# Side-chain swaps in a nanobody against a DUF7673 protein

The target is a bacterial DUF7673 domain-containing protein: MEDRVRFALEKLLNVAHGDTGQSRRVGNFLLAWWNAGVHGGFDLTDLADLDREICEDIITIFTFIAREETLSYPNAYKPEIIQIIRRWRPHVEID

The starting nanobody, numbered sequentially along its chain: EVQLVESGGGLVKPGGSLRLSCAASGFTVSNFDMAWFRQAPGKEREFVSAINSDGLILYARSVKGRFTISRDNAKNSLYLQMNSLRAEDTAVYYCAAFDRSRGGGSFGGFQYWGQGTLVTVSS

Predicted starting complex, target first:
């Protein structure tokens, strides 16, 4: 994962750990990338309710995902993803 | 060809136990995220439990402590041990698989589904 993509991902992770409506929407995006089957998809119309800088970081991640020859997941950030699950998917228990 | 075949459903009294099995073919279960879902009559399909390819285990809050997901890589199979069964656990239970190297799929992004096995919890 190149530095530009990693930097965008780290900014999105930081937003998702917050407690705002934007934090929830970014959490939904990251969890849809991580495992939509368990955590649900990302509603594209939520982009209208996100700050422009956040939307640009999401576009960076979409571009990375779309251009990879195989799907790439943020596996190095699994601990951060687990905390986002706990925050935004309280109906799911991690064992 | 990928196939998932569930078995082990049946009629059981409240407080009883059942063990569901899902035999997989056409892929190696340890390489996929594997899950159980269930669907009660007239309701939407809901998540029950998952075991990811990296070993992470998840449960719906409603089943945590009563149900245990496991896999047996030698038998290429997924299991759900269901204890302390309740009337609200009555549903068709589905085995599902998610290949993280592919996108898409239907409900919830899972690409492969079994036909389901019926569990009825009744006095």
């Amino acid at each position: 994962m190149e530095d530009r993509v990693r930097f965008a991902l780290e900014k999105l992770l930081n937003v998702a750990h917050g407690d705002t409506g934007q934090s929830r929407r970014v959490g939904n995006f990251l969890l849809a990338w991580w495992n939509a089957g368990v955590h649900g998809g990302f509603d594209l119309t939520d982009l209208a309710d996100l700050d422009r800088e956040i939307c640009e970081d999401i576009i960076t991640i979409f571009t990375f995902i779309a251009r990879e020859e195989t799907l790439s997941y943020p596996n190095a950030y699994k601990p951060e993803i687990i905390q986002i699950i706990r925050r935004w998917r309280p109906h799911v228990e991690i064992d | 060809e990928v196939q998932l075949v569930e078995s082990g459903g049946g009629l059981v009294k409240p407080g009883g136990s059942l063990r569901l099995s899902c035999a997989a073919s056409g892929f190696t279960v340890s390489n996929f995220d594997m899950a159980w879902f269930r669907q009660a009559p007239g309701k939407e399909r809901e998540f029950v439990s998952a075991i990811n390819s990296d070993g992470l285990i998840l449960y719906a809050r409603s089943v945590k402590g009563r149900f245990t997901i496991s896999r047996d890589n030698a038998k290429n199979s997924l299991y759900l041990q269901m204890n302390s069964l309740r009337a609200e656990d009555t549903a068709v239970y589905y085995c599902a698989a998610f290949d993280r190297s592919r996108g898409g799929g239907s409900f919830g992004g899972f690409q492969y589904w079994g036909q389901g096995t019926l569990v009825t919890v009744s006095s």

All structures and binding outcomes here are computed predictions, and none comes from an assay.

1. Should we expect L to K at position 58, Y to N at 59 and F to Y at 110 to leave binding intact, or change it? Change it for the worse, the prediction says. In the starting design, our incumbent, L58 rests on target V92 and I94, Y59 on target D95, and F110 on target G37 and V38. The mutant cannot be placed reliably, and no single swap can be blamed.

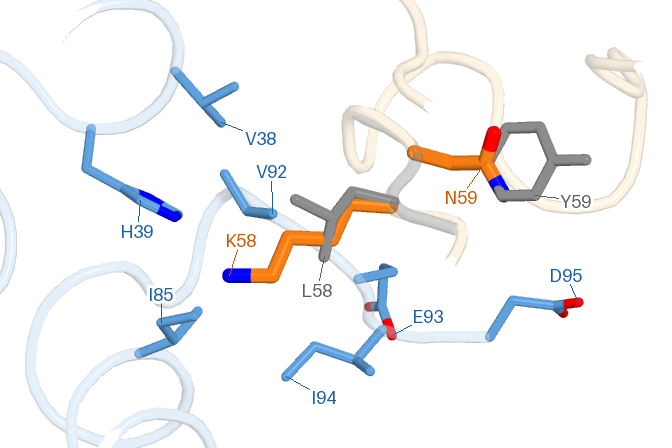
The swaps at 58 and 59, overlaid on the earlier pose near target V92 to D95, with old side chains gray, new ones orange and target residues blue. Only one of the repeated predictions is pictured each time, with dashes for its possible hydrogen bonds; the text goes by what most predictions agree on, which may be fewer bonds.

2. What is the likely effect of G to R at position 108? Likely no real change in binding. Both residues make a backbone hydrogen bond with target G37, which may explain why the added side chain is tolerated. The incumbent keeps its glycine.

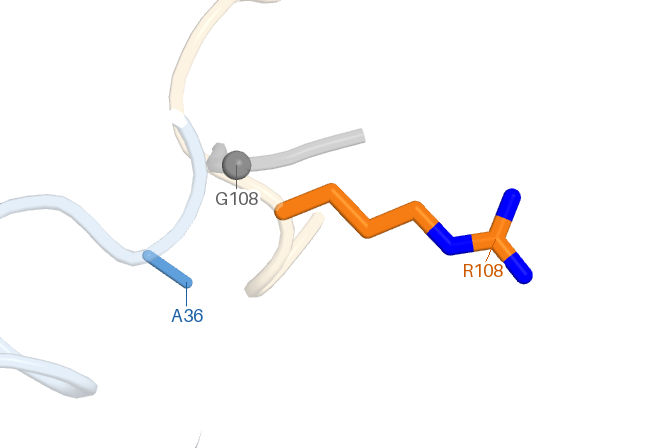
G to R at 108 near target A36, with the old binder overlaid on the new pose.

3. With L to F at position 56, I to V at 57 and R to L at 100, is the mutant worse at binding than the incumbent? Yes, it is predicted to be worse. The original residues contact target K78, D95, and W34 with Y73, respectively. Leucine cannot reproduce arginine's side-chain hydrogen bond, but with no dependable pose the cause stays open.

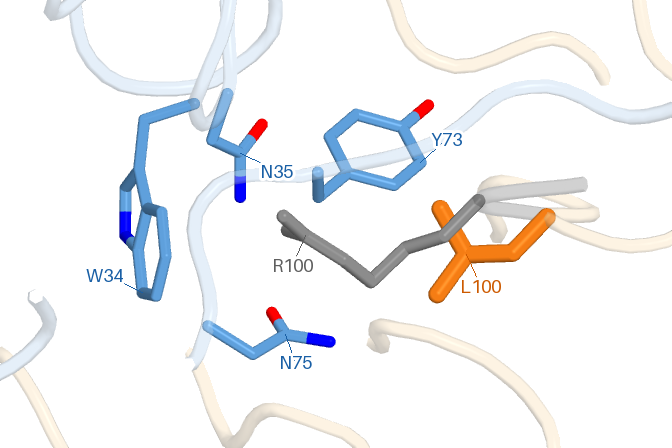
R to L at 100, overlaid on the earlier pose near target W34 and Y73.

4. What is the verdict on Y to N at position 59 alone? Unfavorable, with weaker predicted binding. Y59 pairs its backbone with target E93 and lies against target D95, while the mutant's placement is uncertain. The ring may help steady that backbone pairing.

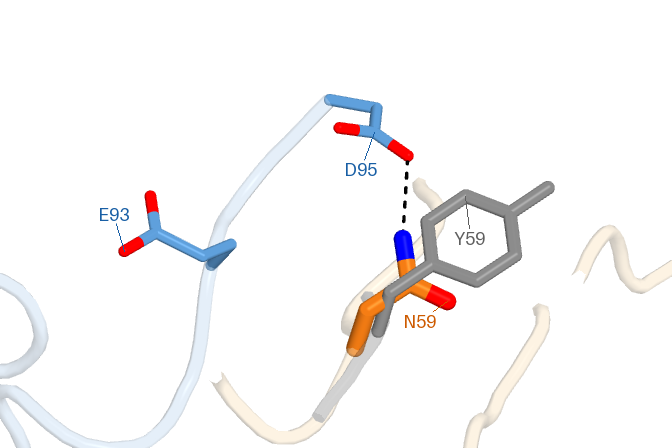
Y to N at 59 beside target E93 and D95.

5. Does N to Q at position 52 make the association less stable? No, the modelled association becomes far more stable, and this mutant becomes the incumbent. N52 only grazes target N35, whereas Q52 hydrogen-bonds to target K78. One extra methylene probably brings the amide within reach of the lysine. Among other adjustments, binder L56 moves from target K78 to I94, and binder F37 settles against target G37.

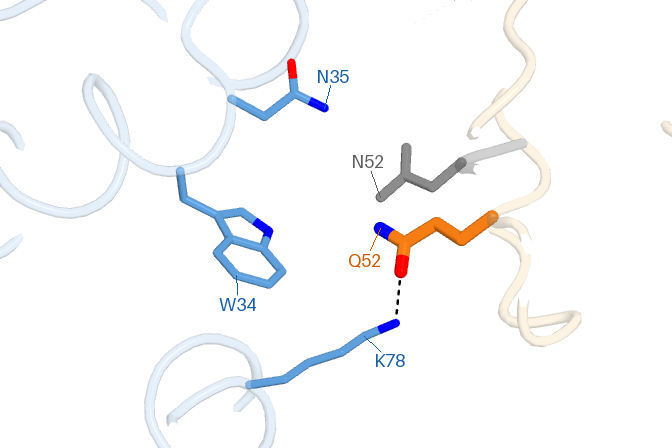
N to Q at 52 with target W34, N35 and K78.

6. What is the binding verdict on D to E at position 54? Unfavorable: much weaker predicted binding. Both acids form a salt bridge with target K78, so the contacts do not explain the loss. The longer chain may simply fit less comfortably.

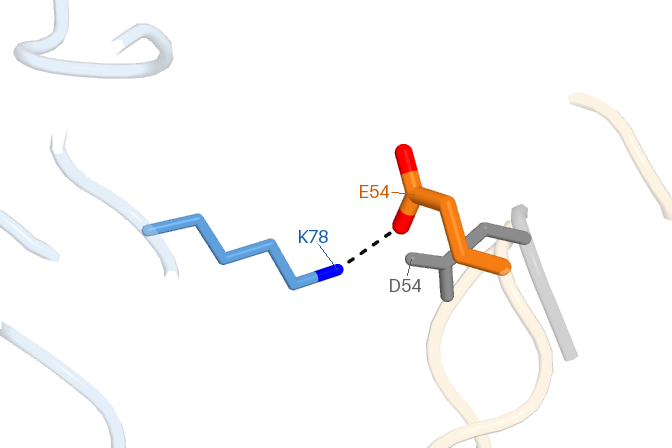
D to E at 54 beside target K78.

7. Should F to G at position 98 leave binding intact, or change it? It is expected to change it for the worse. F98 lies against target N35 and Y73, and glycine has no side chain to take its place. The bond from binder Q52 to target K78 also disappears, suggesting that bulk here supports other contacts.

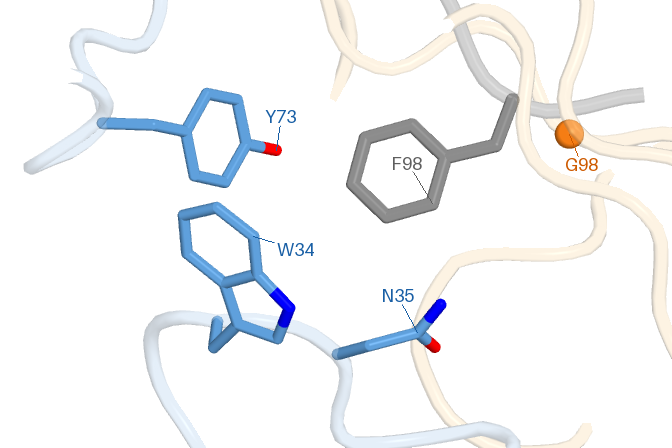
F to G at 98 with target W34, N35 and Y73.

8. What is the likely effect of I to N at position 57? Likely a loss in binding. The backbone hydrogen bond with target D95 survives, but the packing against it goes, as does that of binder L58 on target I94. Isoleucine, which suits extended strands, may hold this stretch in shape better.

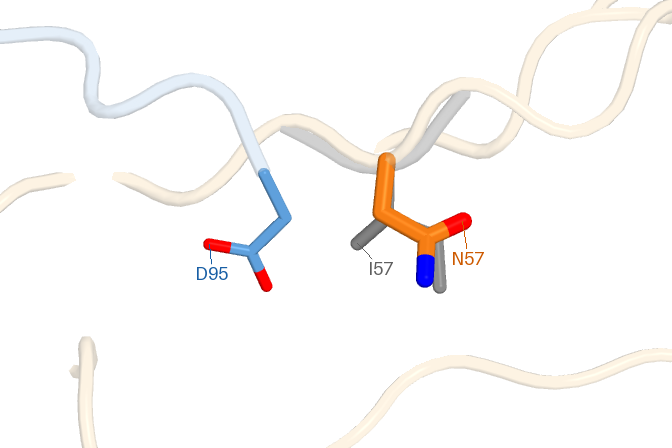
I to N at 57 beside target D95.

9. Is the mutant with F to N at position 98 a poorer binder than the incumbent? Yes, the prediction is poorer. Like glycine, asparagine gives up the contacts with target N35 and Y73, and binder Q52 again loses target K78. A small polar group seems an inadequate substitute for the ring.

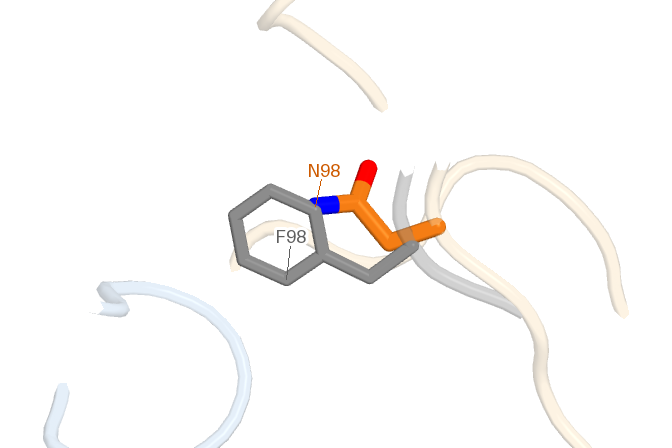
F to N at 98, with the old binder overlaid on the new pose and no target residue near enough to draw.

10. What is the verdict on F to M at position 98, F to R at 107 and F to Y at 110? Favorable: predicted binding improves, and all three swaps are carried forward. F110 rests on target G37 and V38, whereas Y110 lies against target N35 and hydrogen-bonds to it. M98 only brushes target N35 and Y73, and R107 target G37, where the phenylalanines sit snugly. The new hydroxyl could contribute, but this mutant cannot apportion the credit.

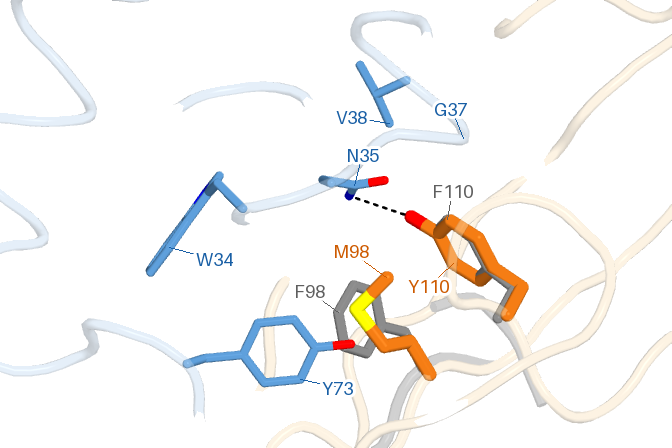
F to Y at 110 and F to M at 98 among target N35, G37, V38 and Y73.

11. Does M to V at position 98 make the complex less stable? Yes, it is computed to be less stable. Methionine lightly touches target N35 and Y73, while valine reaches only Y73. Valine is also hydrophobic, so length or shape probably matters too.

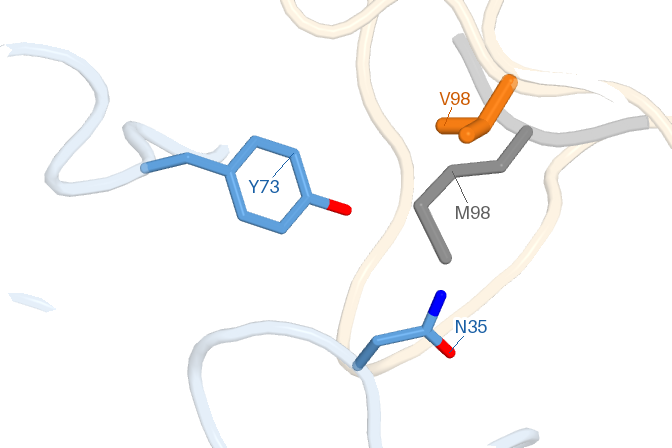
M to V at 98 near target N35 and Y73.

12. What is the binding verdict on R to W at position 107? Favorable: stronger predicted binding, making this the incumbent. Arginine scarcely meets target G37, but tryptophan packs against it. Glycine leaves its backbone exposed, and a broad, flat ring plausibly covers that surface better than a flexible, charged chain.

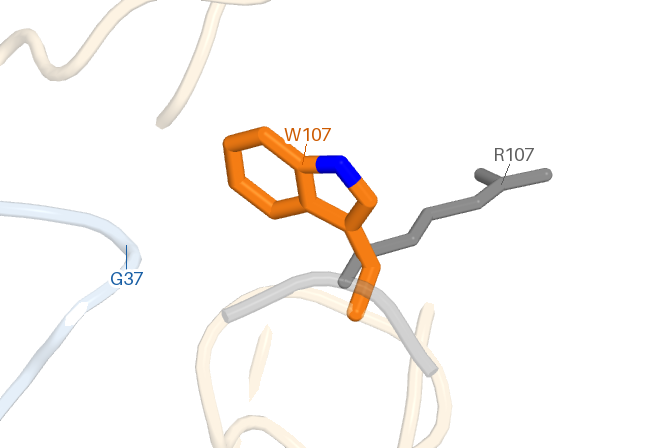
R to W at 107 beside target G37.

13. Should we expect V to I at position 29, R to K at 100 and Y to K at 110 to preserve binding, or change it? Change it, much for the worse in the prediction. Position 29 has no lasting target contact either way. K100 keeps the hydrogen bond to target W34 but packs against Y73 instead, and K110 leaves target N35 for L71. The pose shifts, and binder Q52 loses target K78. The effects of the swaps cannot be separated.

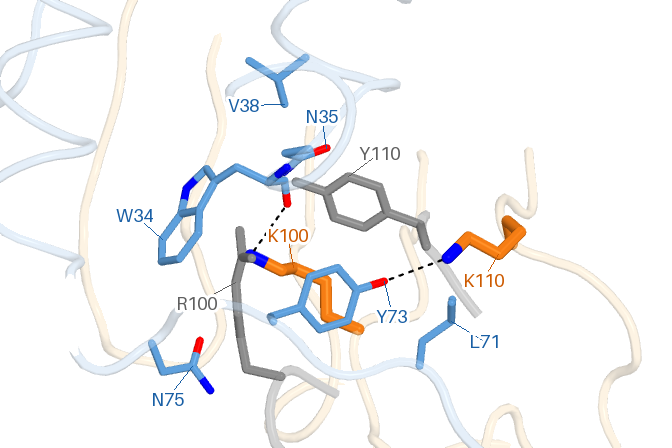
R to K at 100 and Y to K at 110 among target W34, N35, L71 and Y73.

14. What is the likely effect of D to Y at position 54, R to N at 100 and Y to L at 110? Likely a large loss in binding. In the incumbent, these positions form a salt bridge with target K78 and hydrogen bonds with target W34, N75 and N35. No trustworthy pose emerges for the mutant, perhaps because several polar anchors change at once.

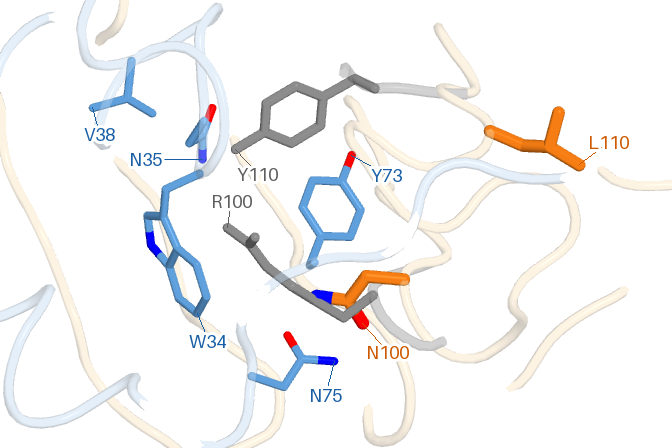
R to N at 100 and Y to L at 110, overlaid on the earlier pose near target W34, N35 and N75.

15. With G to L at position 108, does the mutant bind less well than the incumbent? Yes, according to the model. Leucine finds target L71 and Y73, but the backbone bond to target G37 is lost, along with binder W107's packing there. Arginine keeps that bond and is tolerated in an earlier background, so displacement of the loop seems a likelier cause than size alone.

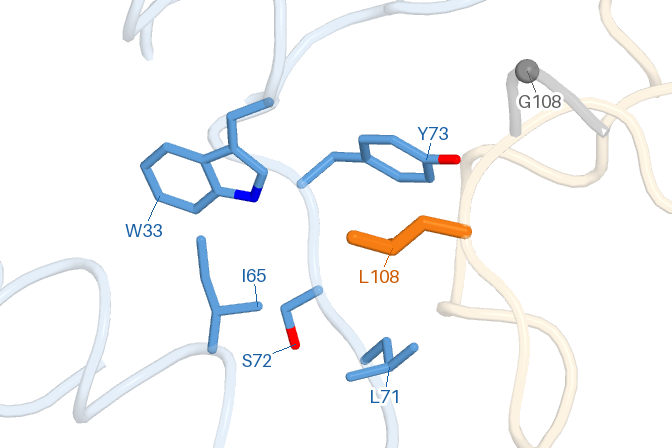
G to L at 108 near target L71 and Y73, with the old binder overlaid on the new pose.

16. What is the verdict on Q to K at position 52? Unfavorable, with far weaker predicted binding. The hydrogen bond to target K78 gives way to glancing contact with target N35 and K78. A charged lysine cannot accept that bond, and the two positive charges probably repel.

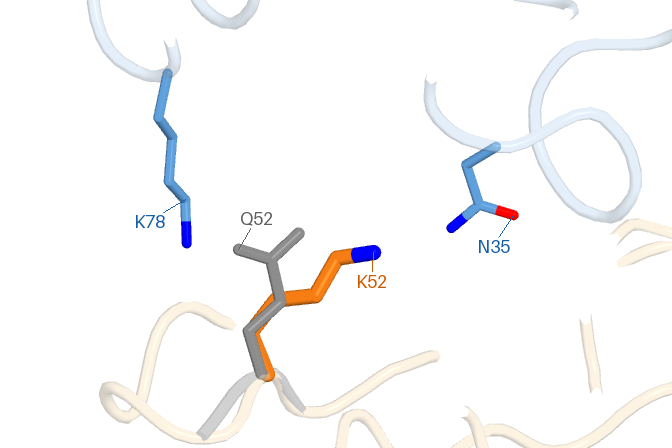
Q to K at 52 near target N35 and K78.

17. Does Y to H at position 110 make the association less stable? Yes, the modelled association is much less stable. Histidine sits against target L71 instead of bonding to N35, and binder W107 and G108 both lose target G37. The shorter side chain may be unable to reach where tyrosine's hydroxyl does.

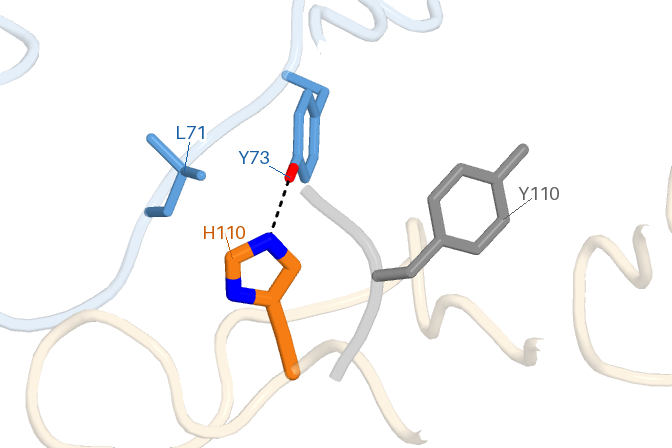
Y to H at 110 near target L71 and Y73, with the old binder overlaid on the new pose.

18. What is the binding verdict on M to T at position 98? Unfavorable: much weaker binding is expected. The light contacts with target N35 and Y73 vanish, binder R100 loses target N75, and binder W107 loses target G37. Threonine is both short and polar, and may support the loop poorly.

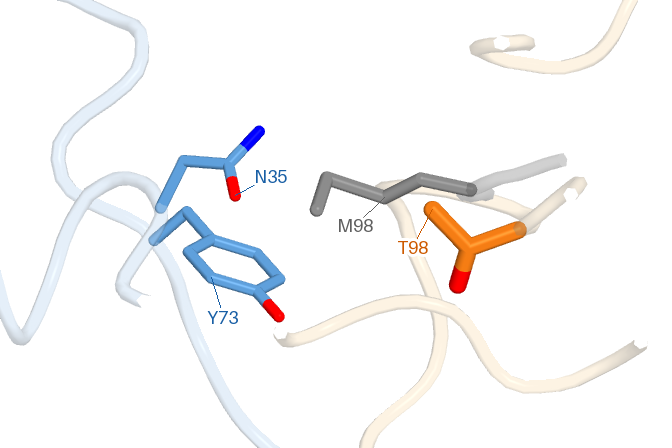
M to T at 98 near target N35 and Y73.

The best design overall is mutant 12, which differs from the start by Q52, M98, W107 and Y110 and is predicted to bind far better: EVQLVESGGGLVKPGGSLRLSCAASGFTVSNFDMAWFRQAPGKEREFVSAIQSDGLILYARSVKGRFTISRDNAKNSLYLQMNSLRAEDTAVYYCAAMDRSRGGGSWGGYQYWGQGTLVTVSS

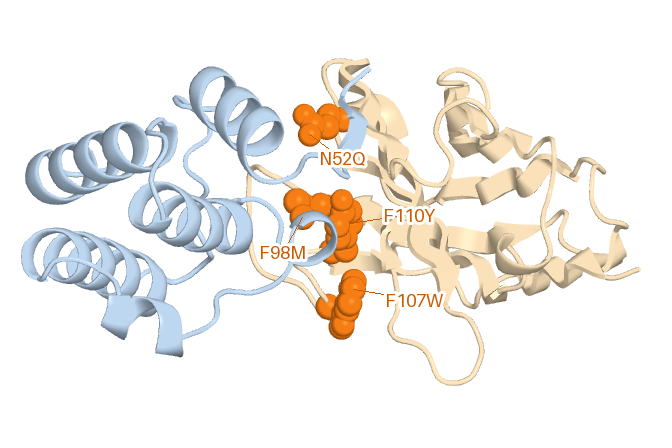
The final complex, with the target pale blue, the binder pale orange and the side chains that differ from the start as orange spheres.

What does this target want from a binder? Around target K78, the predictions favor polar partners of a particular length: glutamine at binder position 52 and aspartate at 54. Along the target's tail, H91 to D95, they favor backbone pairing through binder I57 and Y59, and asparagine suits neither position. Binder L58 adds hydrophobic packing there, while R61 and K64 supply salt bridges, though none of these three is tested alone.

In the binder's CDR3 loop, the predictions favor a sizeable hydrophobic residue at 98, methionine or phenylalanine, over smaller or polar ones. They also favor tryptophan at 107 and a backbone bond from 108, both meeting target G37, and tyrosine at 110 for target N35. Binder R100 holds target W34, although its replacements are only tried alongside other swaps. The predictions argue against lysine at 52, a longer acid at 54, leucine at 108 and histidine at 110.